Fitting a minibinder to a Streptomyces DUF4262 domain

An exposed β-strand poses a double chemical problem. Its backbone amides and carbonyls need hydrogen-bond partners in the right register, while the side chains around it need a complementary surface to repay the cost of shedding water. The site considered here, on a DUF4262 domain-containing protein from Streptomyces, presented such a strand flanked by helices and loops.

Target sequence: MLDADLYLRRVRETIAQHGHAVQYVYGDLYLGLRPLAYTVGLHTRSGCDYELAVTGLEPHTSAFLLTTLADVLTFNDLAPADGLEIDGILPDGLTLHLRPADHPEHLGIIHAVYGTTPPVWQAVVTGSAHNSPFIPLL

Starting sequence of the 70-residue minibinder: SPVVLFIYVPFKSPDGTSVPFPFELTLNANPSDEVRRLLRELEEAVEAGDPEAVRELLEELQEEAEEEQQ

Here is the predicted structure of the unmutated complex.
């Protein structure tokens, strides 16, 4: 367990070492809050001005989906756009598509590290619409 | 390849104050059955609103996940 200053220092070190960090926030079923994960520091990569997010997934799945998606977008020089579909990351022909996050200001670790919040794109798995009637990204 | 994950649990005490557990965890893409079991138990402890169980499970997860990186 870390205090706030040490936590943010570790986040910054991770960004320096790996090009981004992943913040995961558990949900609360009674409040209708889905679990949430988002990147921190991705926007500082060359040619990148955004962060990525997903909701409704387990911690390990979220972390690897976001990291893989970030690598695909940046390696292929793909700019996120509303409705952009990305094949080949998920098994069984499942597709990711991107939409703008509704409330990027709620992603507090980005603001804590950088003092601002860049655009955030939510990745949505095809077929995830029948998972839960929960609120989309924050 | 492993990914460093920072976990926040939005936990409220009975008097309504939030008690965040900021926690650092490094995970493989395909974690072991033991790590997966601990993640499920953690989800159950969060759902149950049991902060002592959450703290203990996060510590066990950190130890087990670090061993898995070795």
């Amino acid at each position: 367990m870390l205090d706030a200053d040490l936590y943010l220092r570790r986040v910054r070190e991770t960004i320096a070492q790996h090009g981004h960090a992943v913040q995961y926030v558990y949900g609360d079923l009674y409040l209708g809050l889905r679990p949430l994960a988002y990147t921190v520091g991705l926007h500082t990569r060359s040619g990148c001005d955004y962060e990525l997010a997903v909701t409704g997934l387990e911690p390990h799945t979220s972390a690897f989906l976001l990291t893989t998606l970030a690598d695909v977008l940046t390696f292929n020089d793909l700019a996120p756009a509303d409705g952009l579909e990305i094949d080949g990351i998920l098994p069984d022909g499942l597709t990711l598509h991107l939409r703008p996050a509704d409330h990027p200001e709620h992603l507090g670790i980005i603001h804590a590290v950088y003092g601002t919040t860049p655009p955030v794109w939510q990745a949505v798995v095809t077929g995830s619409a029948h998972n839960s009637p929960f609120i989309p990204l924050l | 390849s492993p990914v460093v994950l920072f976990i926040y649990v939005p936990f409220k005490s009975p008097d309504g104050t939030s008690v965040p557990f900021p926690f650092e965890l490094t995970l493989n893409a395909n974690p072991s059955d033991e790590v997966r079991r601990l993640l499920r138990e953690l989800e159950e402890a969060v759902e149950a609103g049991d902060p002592e169980a959450v703290r203990e499970l996060l510590e066990e997860l950190q130890e087990e996940a670090e061993e898995e990186q070795q």

All structures and outcomes were computed by prediction, and none was confirmed by experiment. In the starting model, the binder's first strand paired with the target's backbone at Val22, Tyr24 and Tyr26, and its second strand, loops and helix covered the neighbouring surface. Each trial altered the best binder so far, called the parent sequence, and was judged against it.

The first trial was V3F+F6V, both in the binder's first strand. Val3 had rested against target Ala63, Phe64 and Thr67. Phe6 had lain among target Tyr7, Arg10, Val11, Thr14, Ala21 and Gln23 while its backbone paired with the target strand. Predicted affinity after V3F+F6V was reduced, and the model could not place the binder reliably. Valine may have left the broad Phe6 site underfilled, or phenylalanine may have crowded position 3; the trial could not separate these effects.

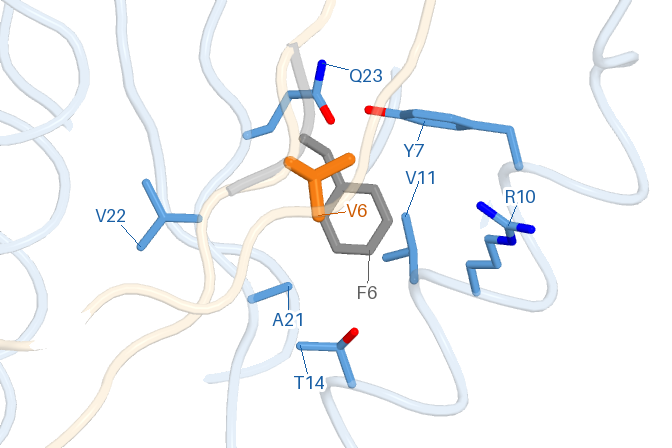
F6V, with the old side chain in gray, the new one in orange, and target residues including Tyr7, Arg10, Val11 and Thr14 in blue. The close-ups each come from a single predicted structure, whose polar contacts are dashed; the text counts only contacts that most of the models share.

In E24Q+N28W, the second strand gave up Glu24, which had formed a salt bridge with target Arg10, and a loop gave up Asn28, which had only grazed target Phe64. The computed outcome, relative to the parent sequence, was a loss, with no dependable bound structure. Glutamine cannot supply the charge for an ion pair, but the bulky tryptophan could equally have been responsible.

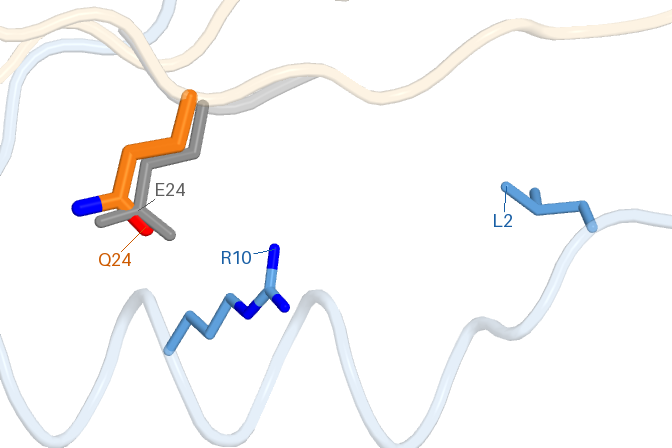
E24Q beside target Leu2 and Arg10.

F21P changed a loop residue that had touched target Met1. With proline swapped in, the design was predicted to be a stronger binder, and it became the parent sequence. Pro21 still touched Met1, and a backbone hydrogen bond from binder Phe6 to target Gln23 disappeared, so the contacts did not explain the gain. Proline restricts backbone rotation and, next to binder Pro22, may have steadied the loop.

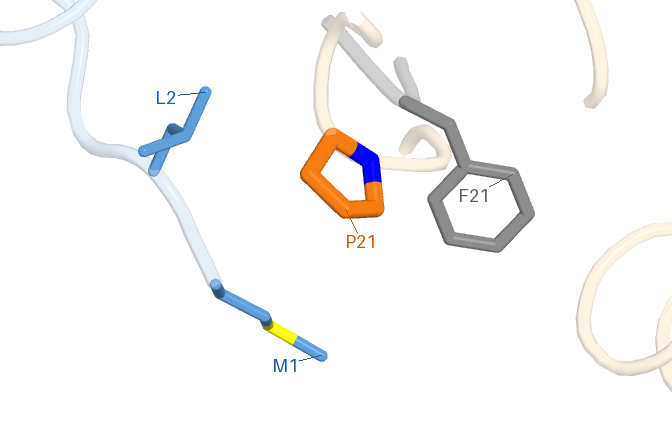
F21P beside target Met1 and Leu2.

P10V replaced a proline just beyond the first strand that had leaned on target Tyr26. The substitution weakened the modelled interaction. Val10 only brushed the target from Val25 to Asp28, and binder Arg36 lost its hydrogen bond to target His60. Proline's ring had probably both fitted the tyrosine and held the loop in place.

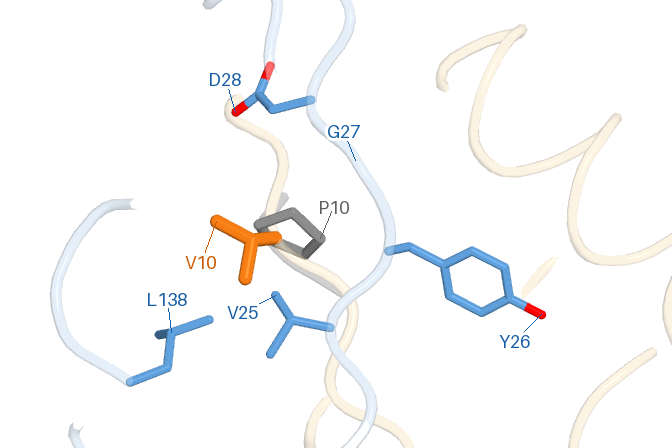
P10V near target Val25, Tyr26, Gly27 and Asp28.

I7H altered a first-strand residue that had also lain against target Tyr26. In its presence, predicted binding appeared greatly diminished, and the binder's position became uncertain. Isoleucine is nonpolar and favors strand geometry, so the polar imidazole was probably a poor substitute beside the tyrosine ring.

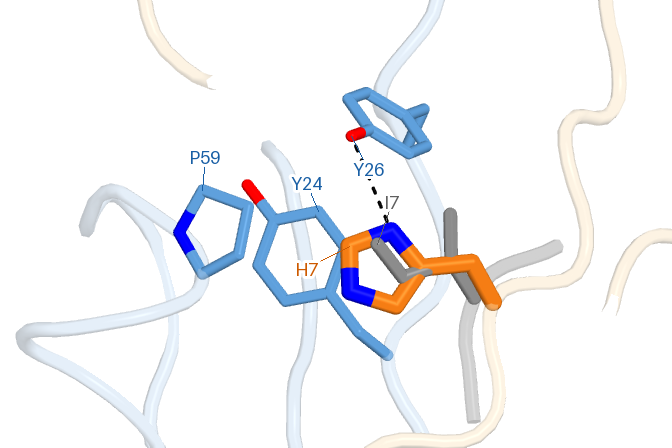
I7H among target Tyr24, Tyr26 and Pro59.

V3I added a methylene group where Val3 had met target Ala63, Phe64 and Thr67. Computed affinity was essentially unchanged, and the parent sequence was kept. Ile3 touched target His60, Ala63 and Phe64. The backbone of binder Asn28 and Ala29 gained hydrogen bonds to His60, while binder Arg36 lost its bond to that residue and Leu39 left both it and target Pro59. These gains and losses may have cancelled.

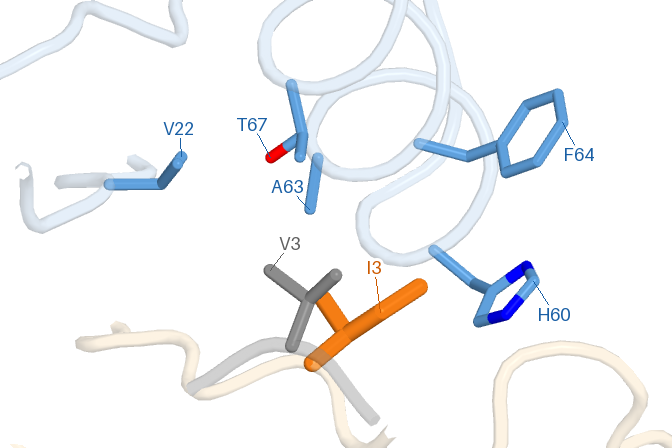
V3I beside target His60, Ala63, Phe64 and Thr67.

L27Q exchanged a second-strand leucine, which had rested on target His60, for a polar residue of similar size. The predicted outcome was a large loss, and no trustworthy complex emerged. Although histidine can form hydrogen bonds, this position seemed to call for nonpolar cover of its ring. The leucine may also have supported the binder's own fold.

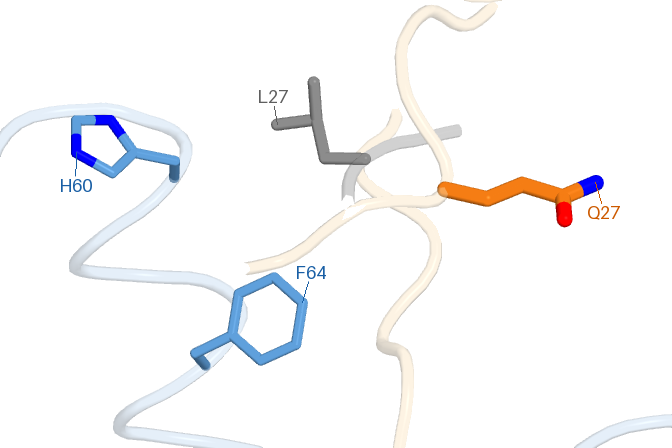
L27Q near target His60 and Phe64, with the variant superimposed on the earlier design's pose.

P10Q put a flexible, polar side chain in place of the proline that touched target Tyr26. The design ended up a weaker binder in the prediction. Gln10 made only glancing contact with target Asp28. Binder Tyr8 lost its backbone pairing with Tyr26, and binder Phe6 drew away from target Gln23. That valine and glutamine both lost the close Tyr26 contact suggested that proline's particular shape mattered.

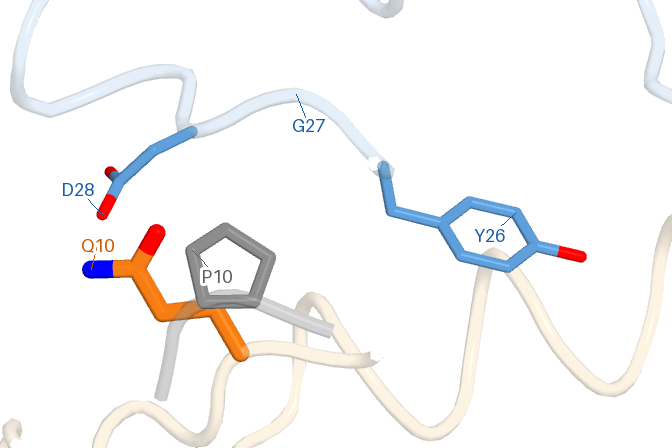
P10Q near target Tyr26, Gly27 and Asp28.

L5Y enlarged a first-strand residue that had sat between target Val22, Tyr24 and Pro59. It severely weakened the predicted interaction and left the binding arrangement unresolved. A rigid aromatic ring was probably too large for this nonpolar recess, and crowding here could have pushed the paired strands apart.

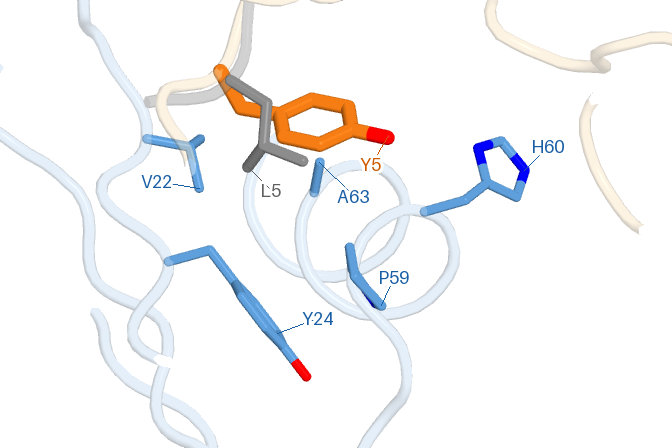
L5Y among target Val22, Tyr24, Pro59, His60 and Ala63.

P10A+R36Q removed both the loop proline at target Tyr26 and the helix arginine that had hydrogen-bonded to target His60. With this pair present, modelled binding appeared much diminished, and the binder could not be positioned with confidence. The result agreed with the other replacements of Pro10, although the glutamine's share was unknown.

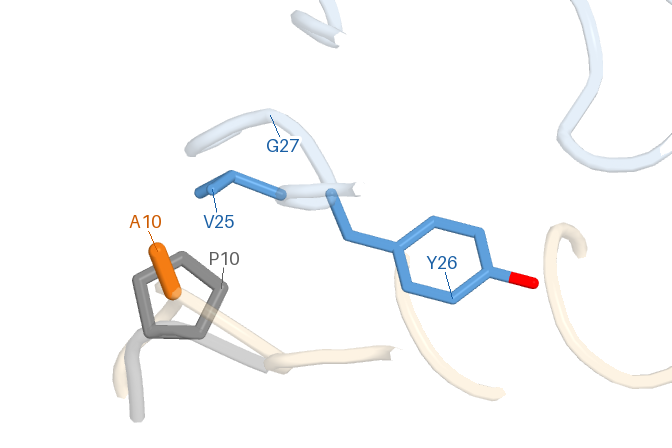
P10A beside target Val25, Tyr26 and Gly27.

Y8H changed the end of the first strand, where Tyr8 had touched target Val25 and paired through its backbone with target Tyr24 and Tyr26. Predicted affinity improved, and the variant became the parent sequence. His8 preserved those interactions, added hydrogen bonds to target Tyr7 and Gln23, and made contact with target Tyr7, Tyr24 and Ile109. The smaller ring, whose nitrogens can donate or accept hydrogen bonds, probably suited this partly polar surface.

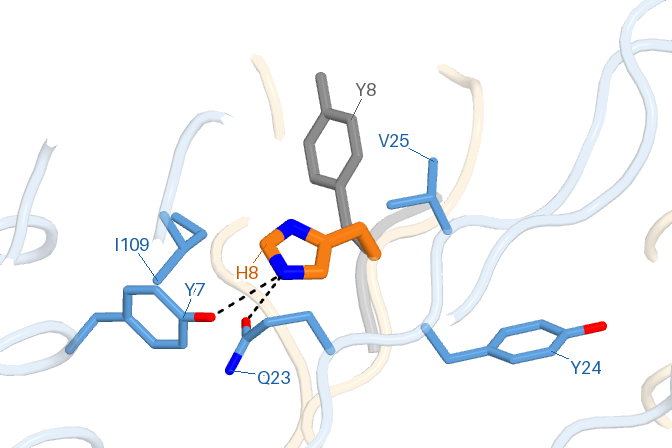
Y8H among target Tyr7, Gln23, Tyr24, Val25 and Ile109.

A29E+P31H altered the loop leading to the binder's helix. In the current parent sequence, Ala29 had touched target Phe64 and hydrogen-bonded through its backbone to target His60, against which Pro31 also lay. The computed outcome was a loss. Glu29 kept the Phe64 contact but not the backbone bond, while His31 touched His60 and hydrogen-bonded to it. Elsewhere, binder Val4 paired with target Val22, Leu27 reached target Phe64, and Leu5 left target Ala63. The new contacts may not have repaid the cost of placing a charge beside Phe64 or of loosening the loop.

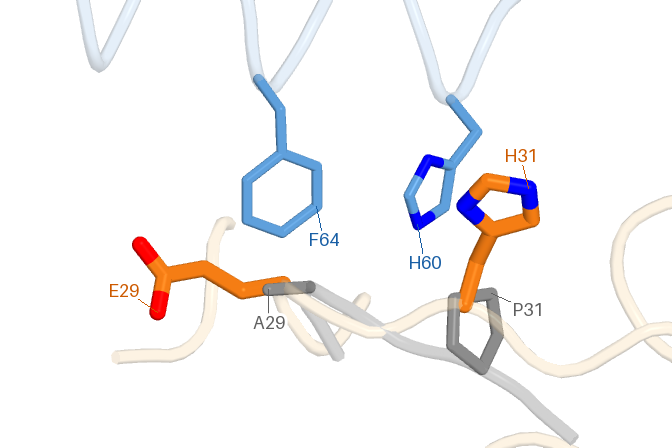
A29E+P31H beside target His60 and Phe64.

R36F+L39F placed two aromatic rings on the binder's helix. Arg36 by then had no persistent target contact, and Leu39 had touched target His60. The design emerged as a stronger predicted binder and became the parent sequence. Phe36 lay against His60, Phe39 met target Pro59, and binder Val4 gained backbone pairing with target Val22. Aromatic faces pack well against histidine and proline rings, which plausibly explained the gain, though neither substitution was tried alone.

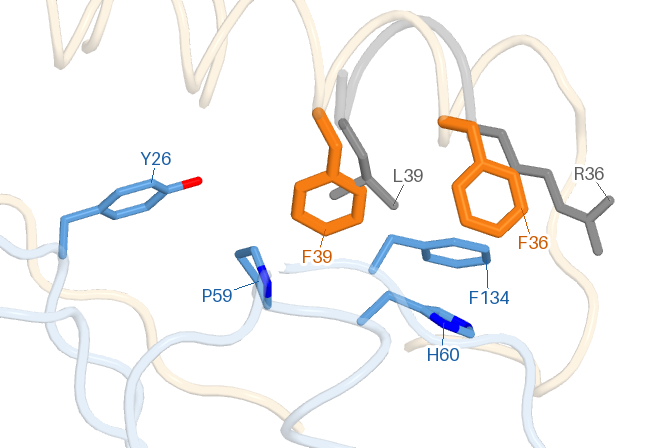
R36F+L39F near target Tyr26, Pro59, His60 and Phe134.

V3L+P21F replaced the valine at target Ala63, Phe64 and Thr67 and reversed the loop substitution at target Met1. Together they weakened the modelled interaction. Leu3 retained the valine's contacts and reached target His60, but Phe21 found no lasting partner. Binder Val4 lost its pairing with target Val22, and binder Ala29 left Phe64. The result fitted the earlier preference for Pro21, but leucine may also have shifted the strand.

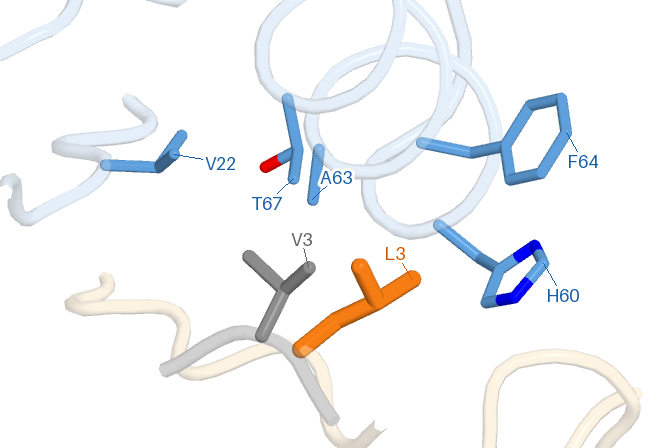
V3L among target Val22, His60, Ala63, Phe64 and Thr67.

L5W put an indole ring where Leu5 had met target Val22, Tyr24 and Pro59. In its presence, computed binding appeared sharply diminished, with no reliable placement of the binder. Tyrosine had fared similarly, which pointed to limited room in the recess.

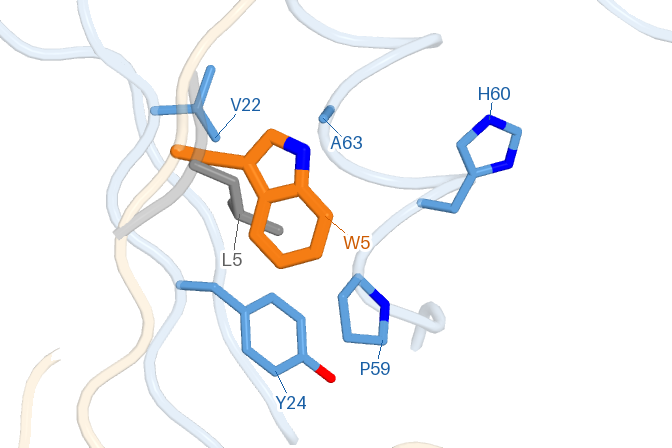
L5W among target Val22, Tyr24, Pro59, His60 and Ala63.

A29V added two methyl groups to the loop alanine that had touched target Phe64 and bonded through its backbone to target His60. Predicted affinity was greatly reduced. Val29 kept both interactions, so the contacts offered no explanation. A larger side chain may have strained the loop, which would also fit the loss with the pair containing A29E.

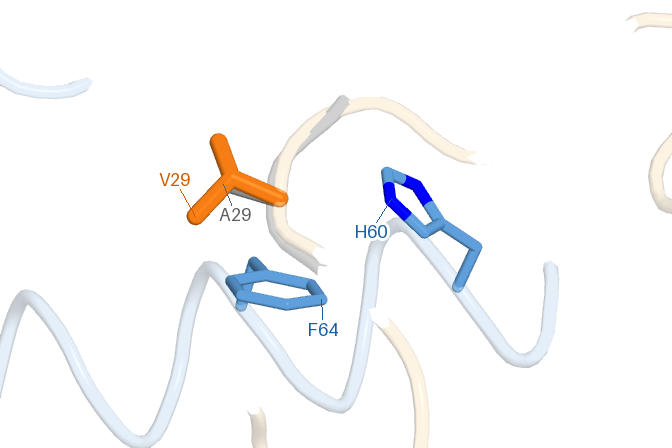
A29V beside target His60 and Phe64.

The best design overall carried Y8H+F21P+R36F+L39F. It was predicted to bind far better than the starting design, with a confidently modelled interface.

Final sequence: SPVVLFIHVPFKSPDGTSVPPPFELTLNANPSDEVFRLFRELEEAVEAGDPEAVRELLEELQEEAEEEQQ

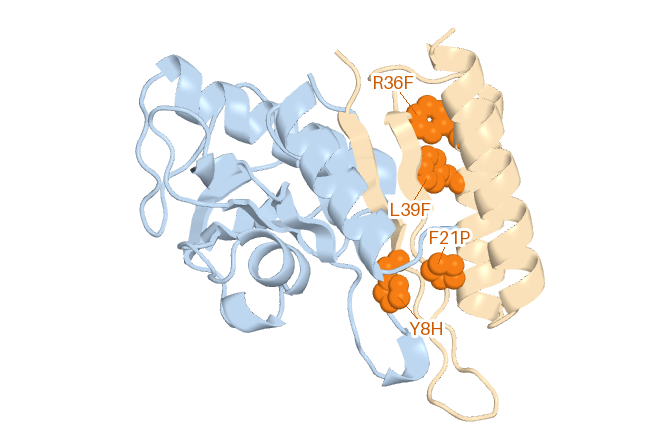
The whole final complex, with the target in pale blue, the binder in pale orange, and side chains that differ from the start as orange spheres.

For this target, the predictions favored a binder strand paired with the backbone of target Val22, Tyr24 and Tyr26 and lined with closely fitted side chains. Binder position 3 accepted valine or isoleucine, position 5 favored leucine over large aromatics, and position 7 favored isoleucine over histidine. Histidine was preferred to tyrosine at position 8, although its added hydrogen bonds did not persist in the final model. Binder Phe6 against the target helix and Glu24 opposite target Arg10 seemed worth keeping, on the evidence of paired substitutions only.

Around that strand, the predictions favored prolines at binder positions 10 and 21, a small alanine at 29, and nonpolar cover for target Pro59 and His60 from Leu27 and the Phe36 and Phe39 pair. They argued against extra bulk at positions 5 and 29, polar side chains at 7 and 27, and replacement of the proline beside target Tyr26.